# Nanobody variants against a DUF2218 protein

The target is a DUF2218 domain-containing protein from Cellvibrionaceae.

Target sequence: MQTWTSRAAVELPAPARTLRRLCKHFSHKVRAQWQETTGEVDFGIGVCEFHAEAGILHCLCRARSETDLQDIEETIERHLGPMSGLTGAPPTPRWQR

Starting nanobody, numbered sequentially along the chain: EVQLVESGGGVVQPGGSLRLSCAASGFTISERDMYWYRQAAGIERELIASIKRDGTTNYVDSVKGRFTISRDNSENTMYLQMNSLRAEDTGLYYCARYLIPPRGGGPSDDEDFGYWGQGTLVTVSS

Modelled complex:
């Protein structure tokens, strides 16, 4: 079975905090687990892994179809602004496959 | 940007018919599972019909045999044909696309994982 993957590196002022807020938020609806600088969210249709470095949030997503991967990417995109506490334009990941 | 626009609602007598449309933009409707919901005053939003990307349709018992969900991929539009309308069908009708499928099929917190239209009002009265 083909696994579809994508990744993004997003510049954020507090990537570890954003990572933990994302994972905590999603944990109310789907399976999620996290530590100080790493996290994982299982959306059912696929999985996204998060890793925080200084100023950068790394996202690595995988799914069994391109359509499911796109839906995961879109879900993350919709949440980055709110979970980062940013008031301006939301950060837009550049997904690479 | 993803948008869903419902239309076709109106006032109709009991036993009448209406056809609702859900025009989609920003994505290809045939590549997604699509849903119709309705919300009567004072009641939580209720799933009434779905059409999966493979064409499989499902209905709740209260509309089975009266409502038909369909889509026209060339127009990127989903439809809900409503026949034999009853007073209890009165409500605001929404189409929806989920990003992440809901657990248990309930409508709670669906806005985090989906897109919704603004709704089209159906009033069944004599």
């Amino acid at each position: 079975m083909q696994t579809w993957t994508s990744r993004a590196a997003v510049e954020l002022p507090a990537p570890a905090r954003t990572l933990r807020r994302l994972c905590k938020h999603f944990s109310h609806k789907v399976r999620a687990q996290w530590q100080e600088t790493t996290g994982e969210v299982d959306f059912g249709i696929g999985v996204c892994e998060f890793h925080a470095e200084a100023g950068i949030l790394h996202c690595l997503c995988r799914a069994r179809s391109e359509t499911d991967l796109q839906d995961i990417e879109e879900t993350i995109e919709r949440h980055l602004g709110p979970m980062s506490g940013l008031t301006g334009a939301p950060p837009t990941p550049r997904w690479q496959r | 940007e993803v948008q869903l626009v419902e239309s076709g609602g109106g006032v109709v007598q009991p036993g009448g018919s209406l056809r609702l449309s859900c025009a989609a933009s920003g994505f290809t409707i045939s590549e997604r599972d699509m849903y119709w919901y309705r919300q009567a005053a004072g009641i939580e939003r209720e799933l009434i019909a779905s059409i999966k990307r493979d064409g499989t349709t499902n209905y709740v018992d209260s509309v089975k045999g009266r409502f038909t969900i369909s889509r026209d991929n060339s127009e990127n539009t989903m439809y809900l044909q409503m026949n034999s309308l009853r007073a209890e069908d009165t409500g605001l009708y929404y189409c929806a696309r989920y990003l992440i499928p809901p657990r248990g099929g309930g409508p709670s917190d669906d806005e985090d994982f989906g897109y919704w239209g603004q709704g089209t009002l159906v009033t069944v009265s004599s």

All structures and binding outcomes here are computed predictions, and none has been measured.

## G114T

Is G114T predicted to favour binding or disfavour it?

It is predicted to favour it, and this variant becomes the current lead. The binder's Gly114 makes a backbone hydrogen bond to target Arg78, whereas Thr114 only grazes that residue. The contacts do not explain the gain, though replacing a flexible glycine may steady the base of the CDR3 loop.

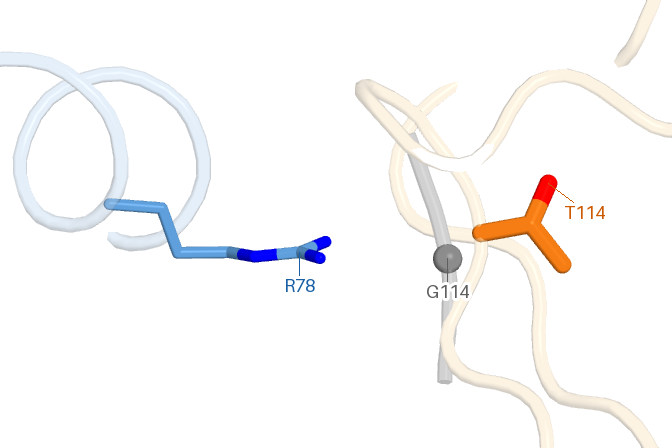
G114T beside target Arg78, with the old residue in grey, the new side chain in orange and the target in blue. Here and below, any dashes link polar atoms that lie close in one sampled model; only those that persist from model to model count as bonds in the text.

## R32H + F113V + T114W

Does R32H + F113V + T114W leave predicted binding better or worse than the current lead's?

Far worse, so the lead stays. In the lead, binder Arg32 forms a salt bridge with target Asp71, Phe113 nestles among target Phe26, Lys29, Val30, Phe43 and Thr75, and binder Thr114 makes little contact. The variant has no reliable placement. Mostly neutral histidine and small valine plausibly sacrifice charge pairing and packing, but the three effects cannot be separated.

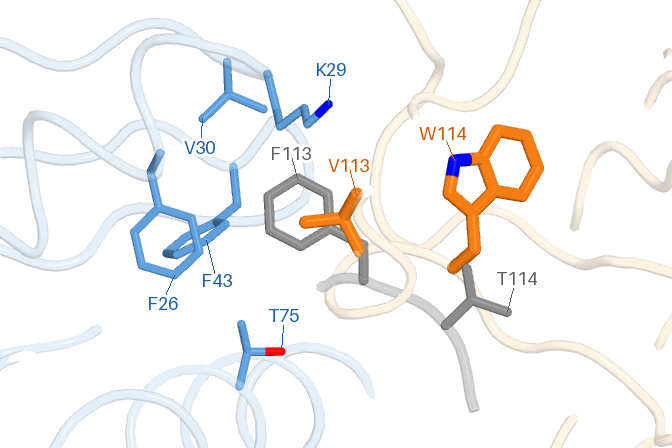
F113V and T114W with target Phe26, Lys29, Val30, Phe43 and Thr75.

## I100F

Is the I100F variant predicted to strengthen or weaken binding?

It is predicted to weaken it greatly and is dropped. The binder's Ile100 rests against target Phe43 and Ile45, two hydrophobic loop residues. Phenylalanine is also hydrophobic, yet it yields no dependable complex, suggesting that its broad, rigid ring fits this patch poorly.

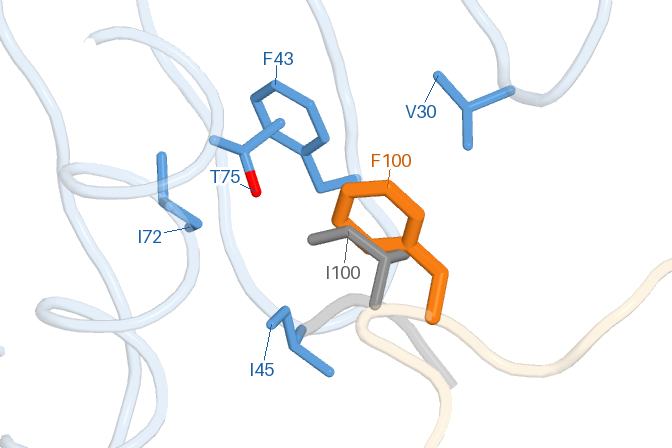
I100F with target Val30, Phe43, Ile45, Ile72 and Thr75.

## R97W + I100V + Y115F

Does R97W + I100V + Y115F favour or disfavour modelled binding?

It strongly disfavours it, and the lead stands. Tryptophan cannot reproduce binder Arg97's salt bridges to target Asp71 and Glu74. Valine offers less surface to target Phe43 and Ile45, and phenylalanine lacks the hydroxyl of binder Tyr115, which hydrogen-bonds to target Glu74. With the new arrangement uncertain, any of these could contribute.

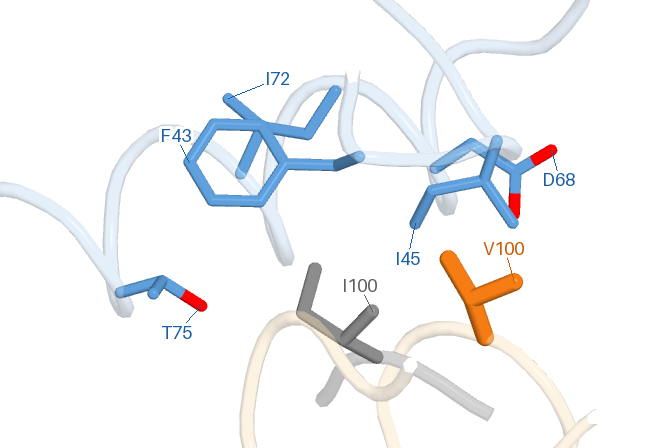
I100V laid onto the earlier design's pose, with target Phe43, Ile45, Asp68, Ile72 and Thr75.

## R53K + P101Y + D109P

Is R53K + P101Y + D109P expected to bind better or worse than the current lead?

Much worse, and it is set aside. In the lead, binder Pro101 leans on target Ile45, Arg53 brushes target Thr67, and binder Asp109 has no lasting partner. The variant cannot be placed with confidence. Removing one proline and adding another may reshape CDR3, though no replacement is isolated.

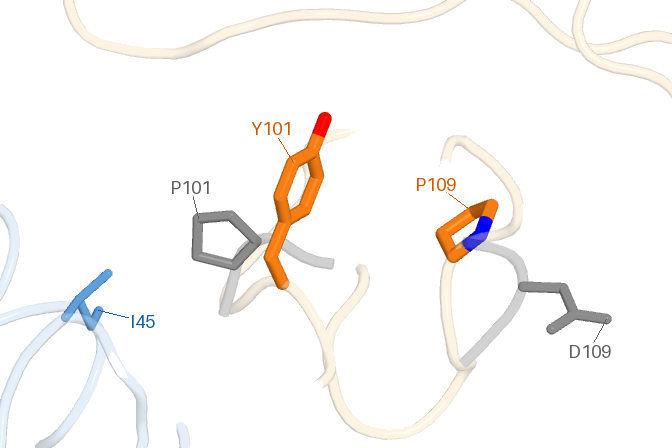
P101Y and D109P with target Ile45.

## I100V

Is I100V alone predicted to strengthen or weaken binding?

It is predicted to weaken it sharply, so the binder keeps Ile100. Valine is just one carbon smaller, yet the packing against target Phe43 and Ile45 gives way to an uncertain complex. Since larger phenylalanine also fares badly, this patch seems to demand a close fit.

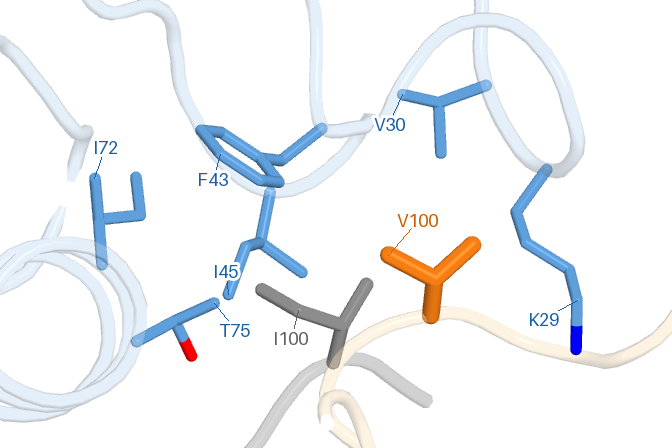
I100V with target Lys29, Val30, Phe43, Ile45, Ile72 and Thr75.

## E31K + I100L + Y115F

Does E31K + I100L + Y115F favour or disfavour predicted binding?

It heavily disfavours it and is not kept. Lysine reverses a charge near target Thr67, leucine moves the side-chain branch facing target Phe43 and Ile45, and phenylalanine removes a hydrogen-bond donor for target Glu74. No trustworthy new contacts emerge. A strict shape requirement at binder position 100 would fit, but the other replacements may matter too.

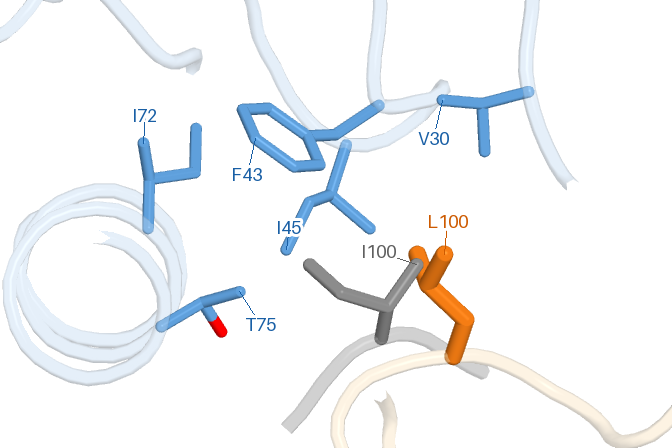
I100L with target Val30, Phe43, Ile45, Ile72 and Thr75.

## R53T + Y98R + Y115N

With R53T + Y98R + Y115N, is computed binding better or worse?

Far worse, leaving the lead unchanged. Binder Arg53 and Tyr98 only skim the target, while Tyr115 hydrogen-bonds to target Glu74 and lies against target Arg78. Asparagine may be too short for both roles, or binder Arg98 may disturb the loop. The variant's placement is too doubtful to say.

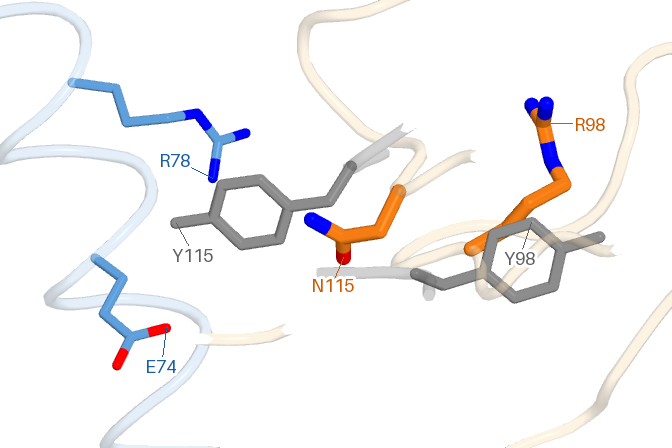
Y115N and Y98R with target Glu74 and Arg78.

## L99W

Is L99W predicted to strengthen or weaken binding?

It is predicted to weaken it severely, so Leu99 stays in the binder. This leucine lies along a target helix, against Asp71, Glu74 and Arg78, whose carbon segments offer packing surface despite their charged tips. Tryptophan gives no convincing complex, probably because it is too bulky here.

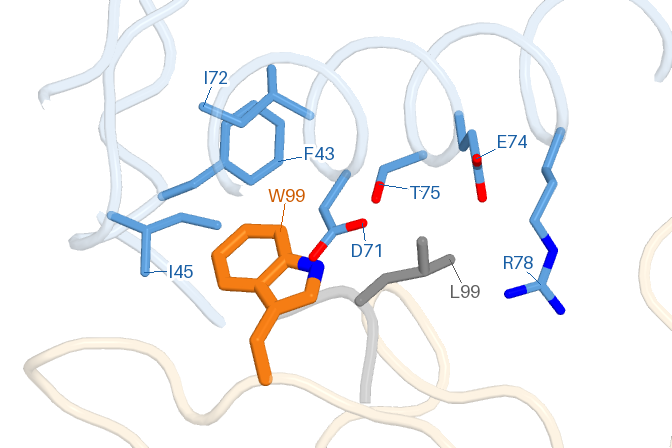
L99W laid onto the earlier design's pose, with target residues including Asp71, Glu74, Thr75 and Arg78.

## R32K + Y98N + D110G

Does R32K + Y98N + D110G favour or disfavour modelled binding?

It strongly disfavours it and is discarded. In the lead, binder Arg32 and Asp110 form salt bridges with target Asp71 and Lys29 respectively, while binder Tyr98 makes little contact. Lysine keeps arginine's charge but changes its hydrogen-bonding geometry, and glycine removes the acid. The new contacts are unresolved, and the cause remains open.

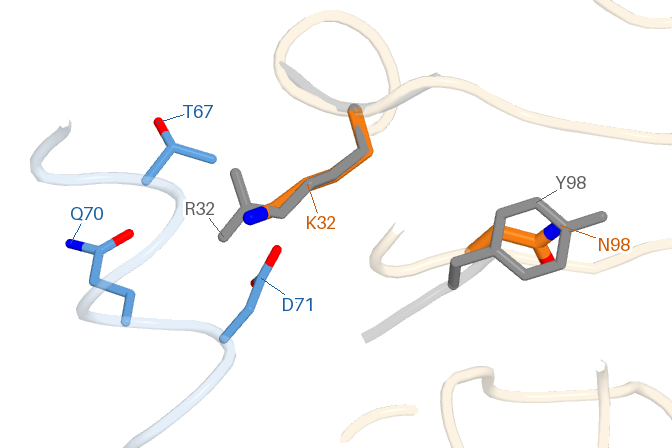
R32K and Y98N laid onto the earlier design's pose, with target Thr67, Gln70 and Asp71.

## P101Y + E111D + T114G

Does P101Y + E111D + T114G leave predicted binding better or worse?

Much worse, and the lead holds. The variant, which finds no reliable position, replaces the proline touching target Ile45 and shortens binder Glu111, whose backbone bonds to target Arg78. It also undoes the helpful G114T. That reversal and the lost proline are both plausible causes.

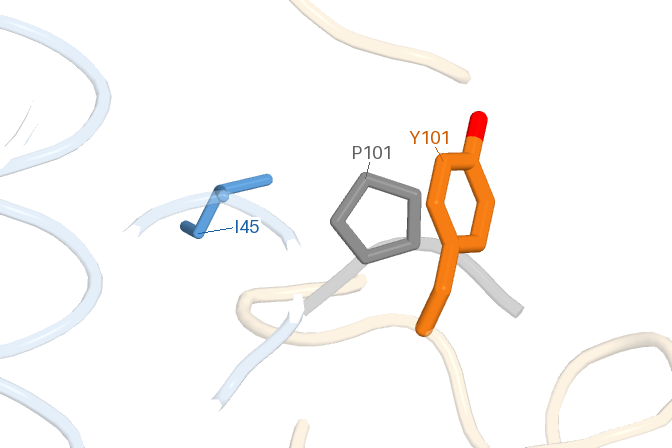
P101Y with target Ile45.

## L99Y

Is the L99Y variant predicted to strengthen or weaken binding?

It is predicted to weaken it greatly and is dropped. Leucine's contacts with target Asp71, Glu74 and Arg78 have no dependable counterpart with tyrosine. As with tryptophan, an aromatic ring appears ill suited to this helix face, even when it carries a polar group.

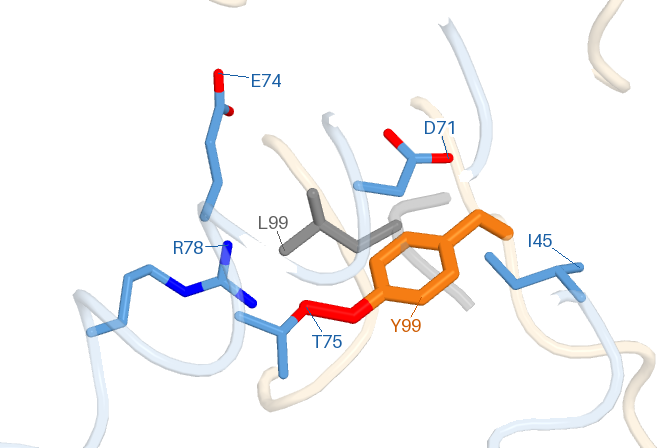
L99Y with target Ile45, Asp71, Glu74, Thr75 and Arg78.

## L99F + D112Q + Y115N

Does L99F + D112Q + Y115N favour or disfavour computed binding?

It heavily disfavours it, so the lead remains. Binder Asp112 hydrogen-bonds to target His25, pairs with target Lys29 and touches target His79, and neutral glutamine cannot keep that salt bridge. The binder also gains a ring at 99 and loses one at 115. All three could contribute to the poorly defined complex.

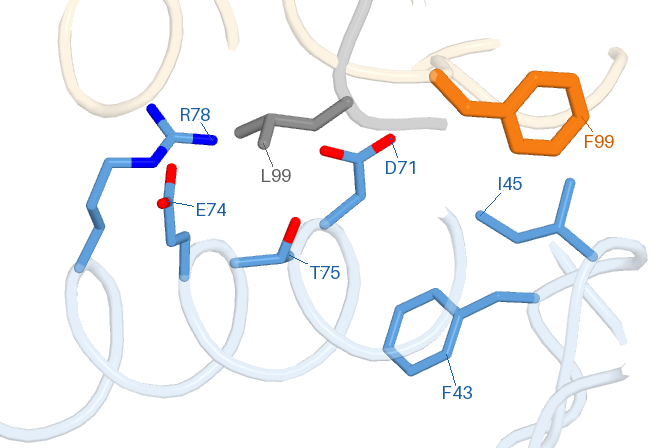
L99F with target Phe43, Ile45, Asp71, Glu74, Thr75 and Arg78.

## E31N + D110Y + T114W

Is E31N + D110Y + T114W expected to bind better or worse than the current lead?

Better, and all three replacements carry forward. Binder Trp114 makes a backbone hydrogen bond to target Arg78, which threonine only grazes. Binder Asn31 skims target Thr67 just as glutamate does, while Tyr110 gives up the salt bridge to target Lys29 without finding a steady partner.

Elsewhere, binder Arg32 adds packing against target Asp71, but binder Asp112 and Phe113 lose touch with target His79 and Val30 respectively. These mixed changes single out no cause, though the salt bridge from binder position 110 appears dispensable here.

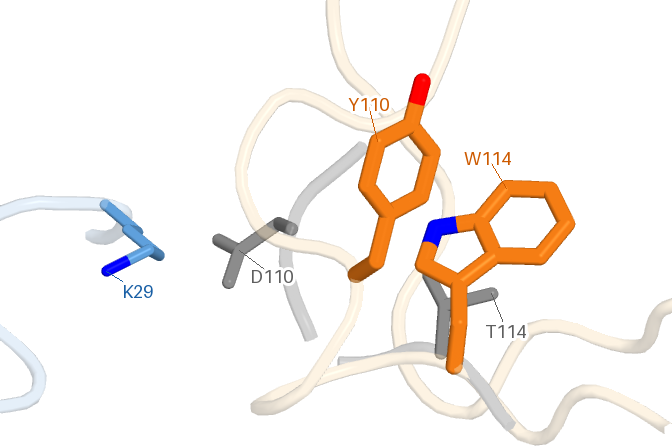
D110Y and T114W with target Lys29.

## N31I + L99E + F113V

Is N31I + L99E + F113V predicted to strengthen or weaken binding?

It is predicted to weaken it sharply and is not kept. Binder Asn31 is peripheral, but glutamate in place of Leu99 would face the target's acidic Asp71 and Glu74. Valine removes the ring lying against target Phe26, Lys29 and Thr75. Repulsion and lost packing are reasonable inferences, although the new geometry is uncertain.

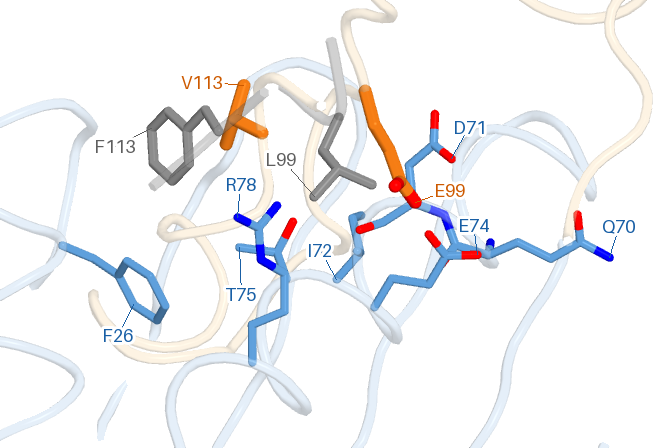
F113V and L99E laid onto the earlier design's pose, with target residues including Phe26, Asp71, Glu74 and Thr75.

## P102G + R103P + E111D

Does P102G + R103P + E111D favour or disfavour predicted binding?

It favours it, and this variant becomes the current lead. Binder Arg103 touches target Lys29 and hydrogen-bonds to its backbone, and proline loses both contacts. Binder positions 102 and 111 have no steady partner before or after. However, binder Ile100 gains packing against target Thr75. The replaced residues' contacts do not explain the improvement, which may come from a better loop shape.

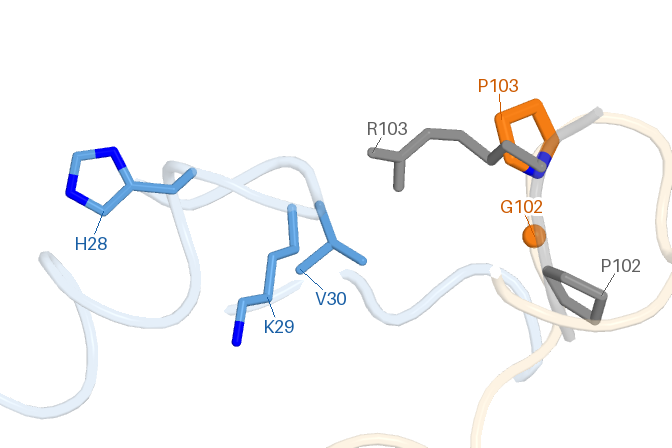
R103P and P102G with target His28, Lys29 and Val30.

## D112H

Does D112H leave modelled binding better or worse?

Far worse, so the binder keeps Asp112. This aspartate forms a salt bridge with target Lys29 and hydrogen bonds with target His25 and His79. Larger, mostly neutral histidine gives no credible placement, suggesting that the cluster prefers a compact acid.

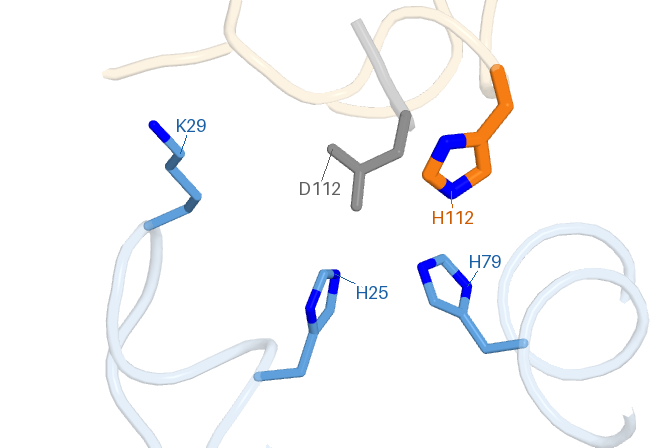
D112H with target His25, Lys29 and His79.

## R32T

Is R32T predicted to strengthen or weaken binding?

It is predicted to weaken it greatly and is dropped. From the binder's CDR1, Arg32 rests on target Thr67, hydrogen-bonds to target Gln70 and pairs with target Asp71. Threonine leaves the complex ill defined, probably because it lacks both the reach and the charge.

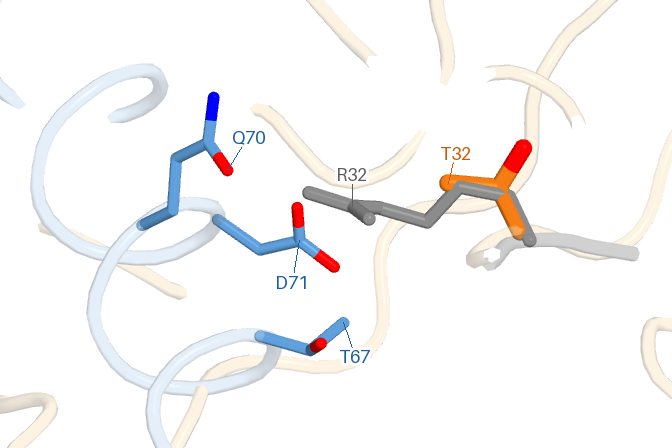
R32T laid onto the earlier design's pose, with target Thr67, Gln70 and Asp71.

## R32Y + D112Y + W114E

Does R32Y + D112Y + W114E favour or disfavour computed binding?

It strongly disfavours it, and the lead stands. The tyrosines remove the charges that pair with target Asp71 and Lys29. Glutamate could in principle keep binder Trp114's backbone bond to target Arg78, but no reliable structure shows this. The lost salt bridges are likely contributors, given the single replacements at those positions.

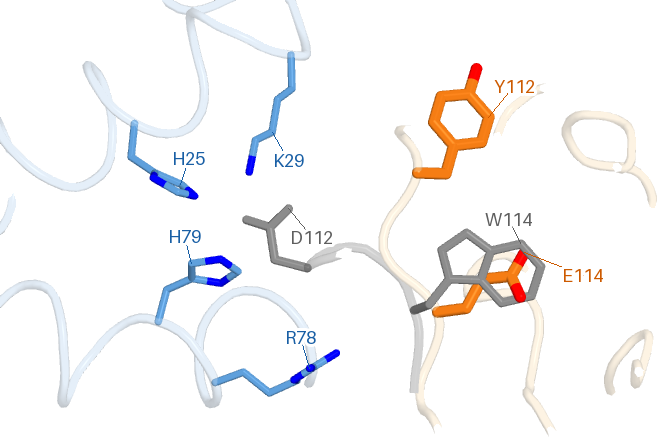
D112Y and W114E laid onto the earlier design's pose, with target His25, Lys29, Arg78 and His79.

## E31N + P102G + R103P + D110Y + E111D + G114W

The best design overall carries these replacements relative to the start. Its predicted binding is far better, and its interface is modelled with moderate confidence.

Final sequence: EVQLVESGGGVVQPGGSLRLSCAASGFTISNRDMYWYRQAAGIERELIASIKRDGTTNYVDSVKGRFTISRDNSENTMYLQMNSLRAEDTGLYYCARYLIPGPGGGPSDYDDFWYWGQGTLVTVSS

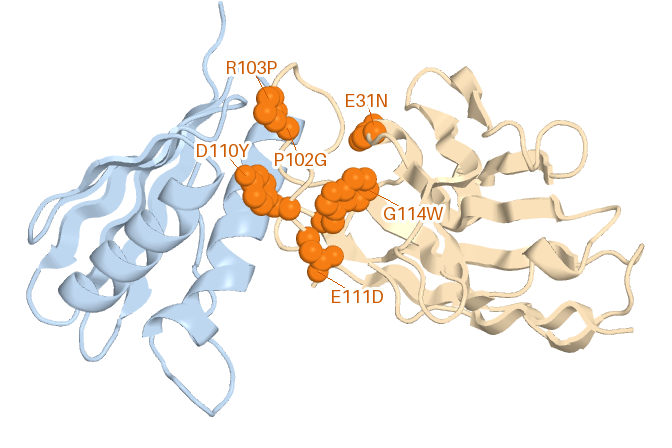
The final complex, with the target in pale blue, the binder in pale orange and side chains that differ from the start as orange spheres.

## What this target wants from a binder

The predictions favour a closely fitted hydrophobic core in CDR3. Binder Leu99 lies along the target helix bearing Asp71, Glu74 and Arg78. Binder Ile100 meets target Phe43, Ile45 and Thr75, and binder Phe113 covers target Phe26, Lys29, Val30 and Thr75.

Around that core they favour complementary charges: arginines at binder positions 32 and 97 for target Asp71, and aspartate at 112 for target His25, Lys29 and His79. Binder Pro101 adds packing on target Ile45, as Tyr115 does on target Arg78. Single replacements support the choices at binder positions 32, 99, 100 and 112, whereas the evidence for 97, 101, 113 and 115 comes only from combinations.

The predictions argue against aromatic rings at binder position 99, a larger or smaller side chain at 100, and loss of charge at 32 or 112. They leave more room for change at 31, 102, 103, 110, 111 and 114, where the accepted replacements lie.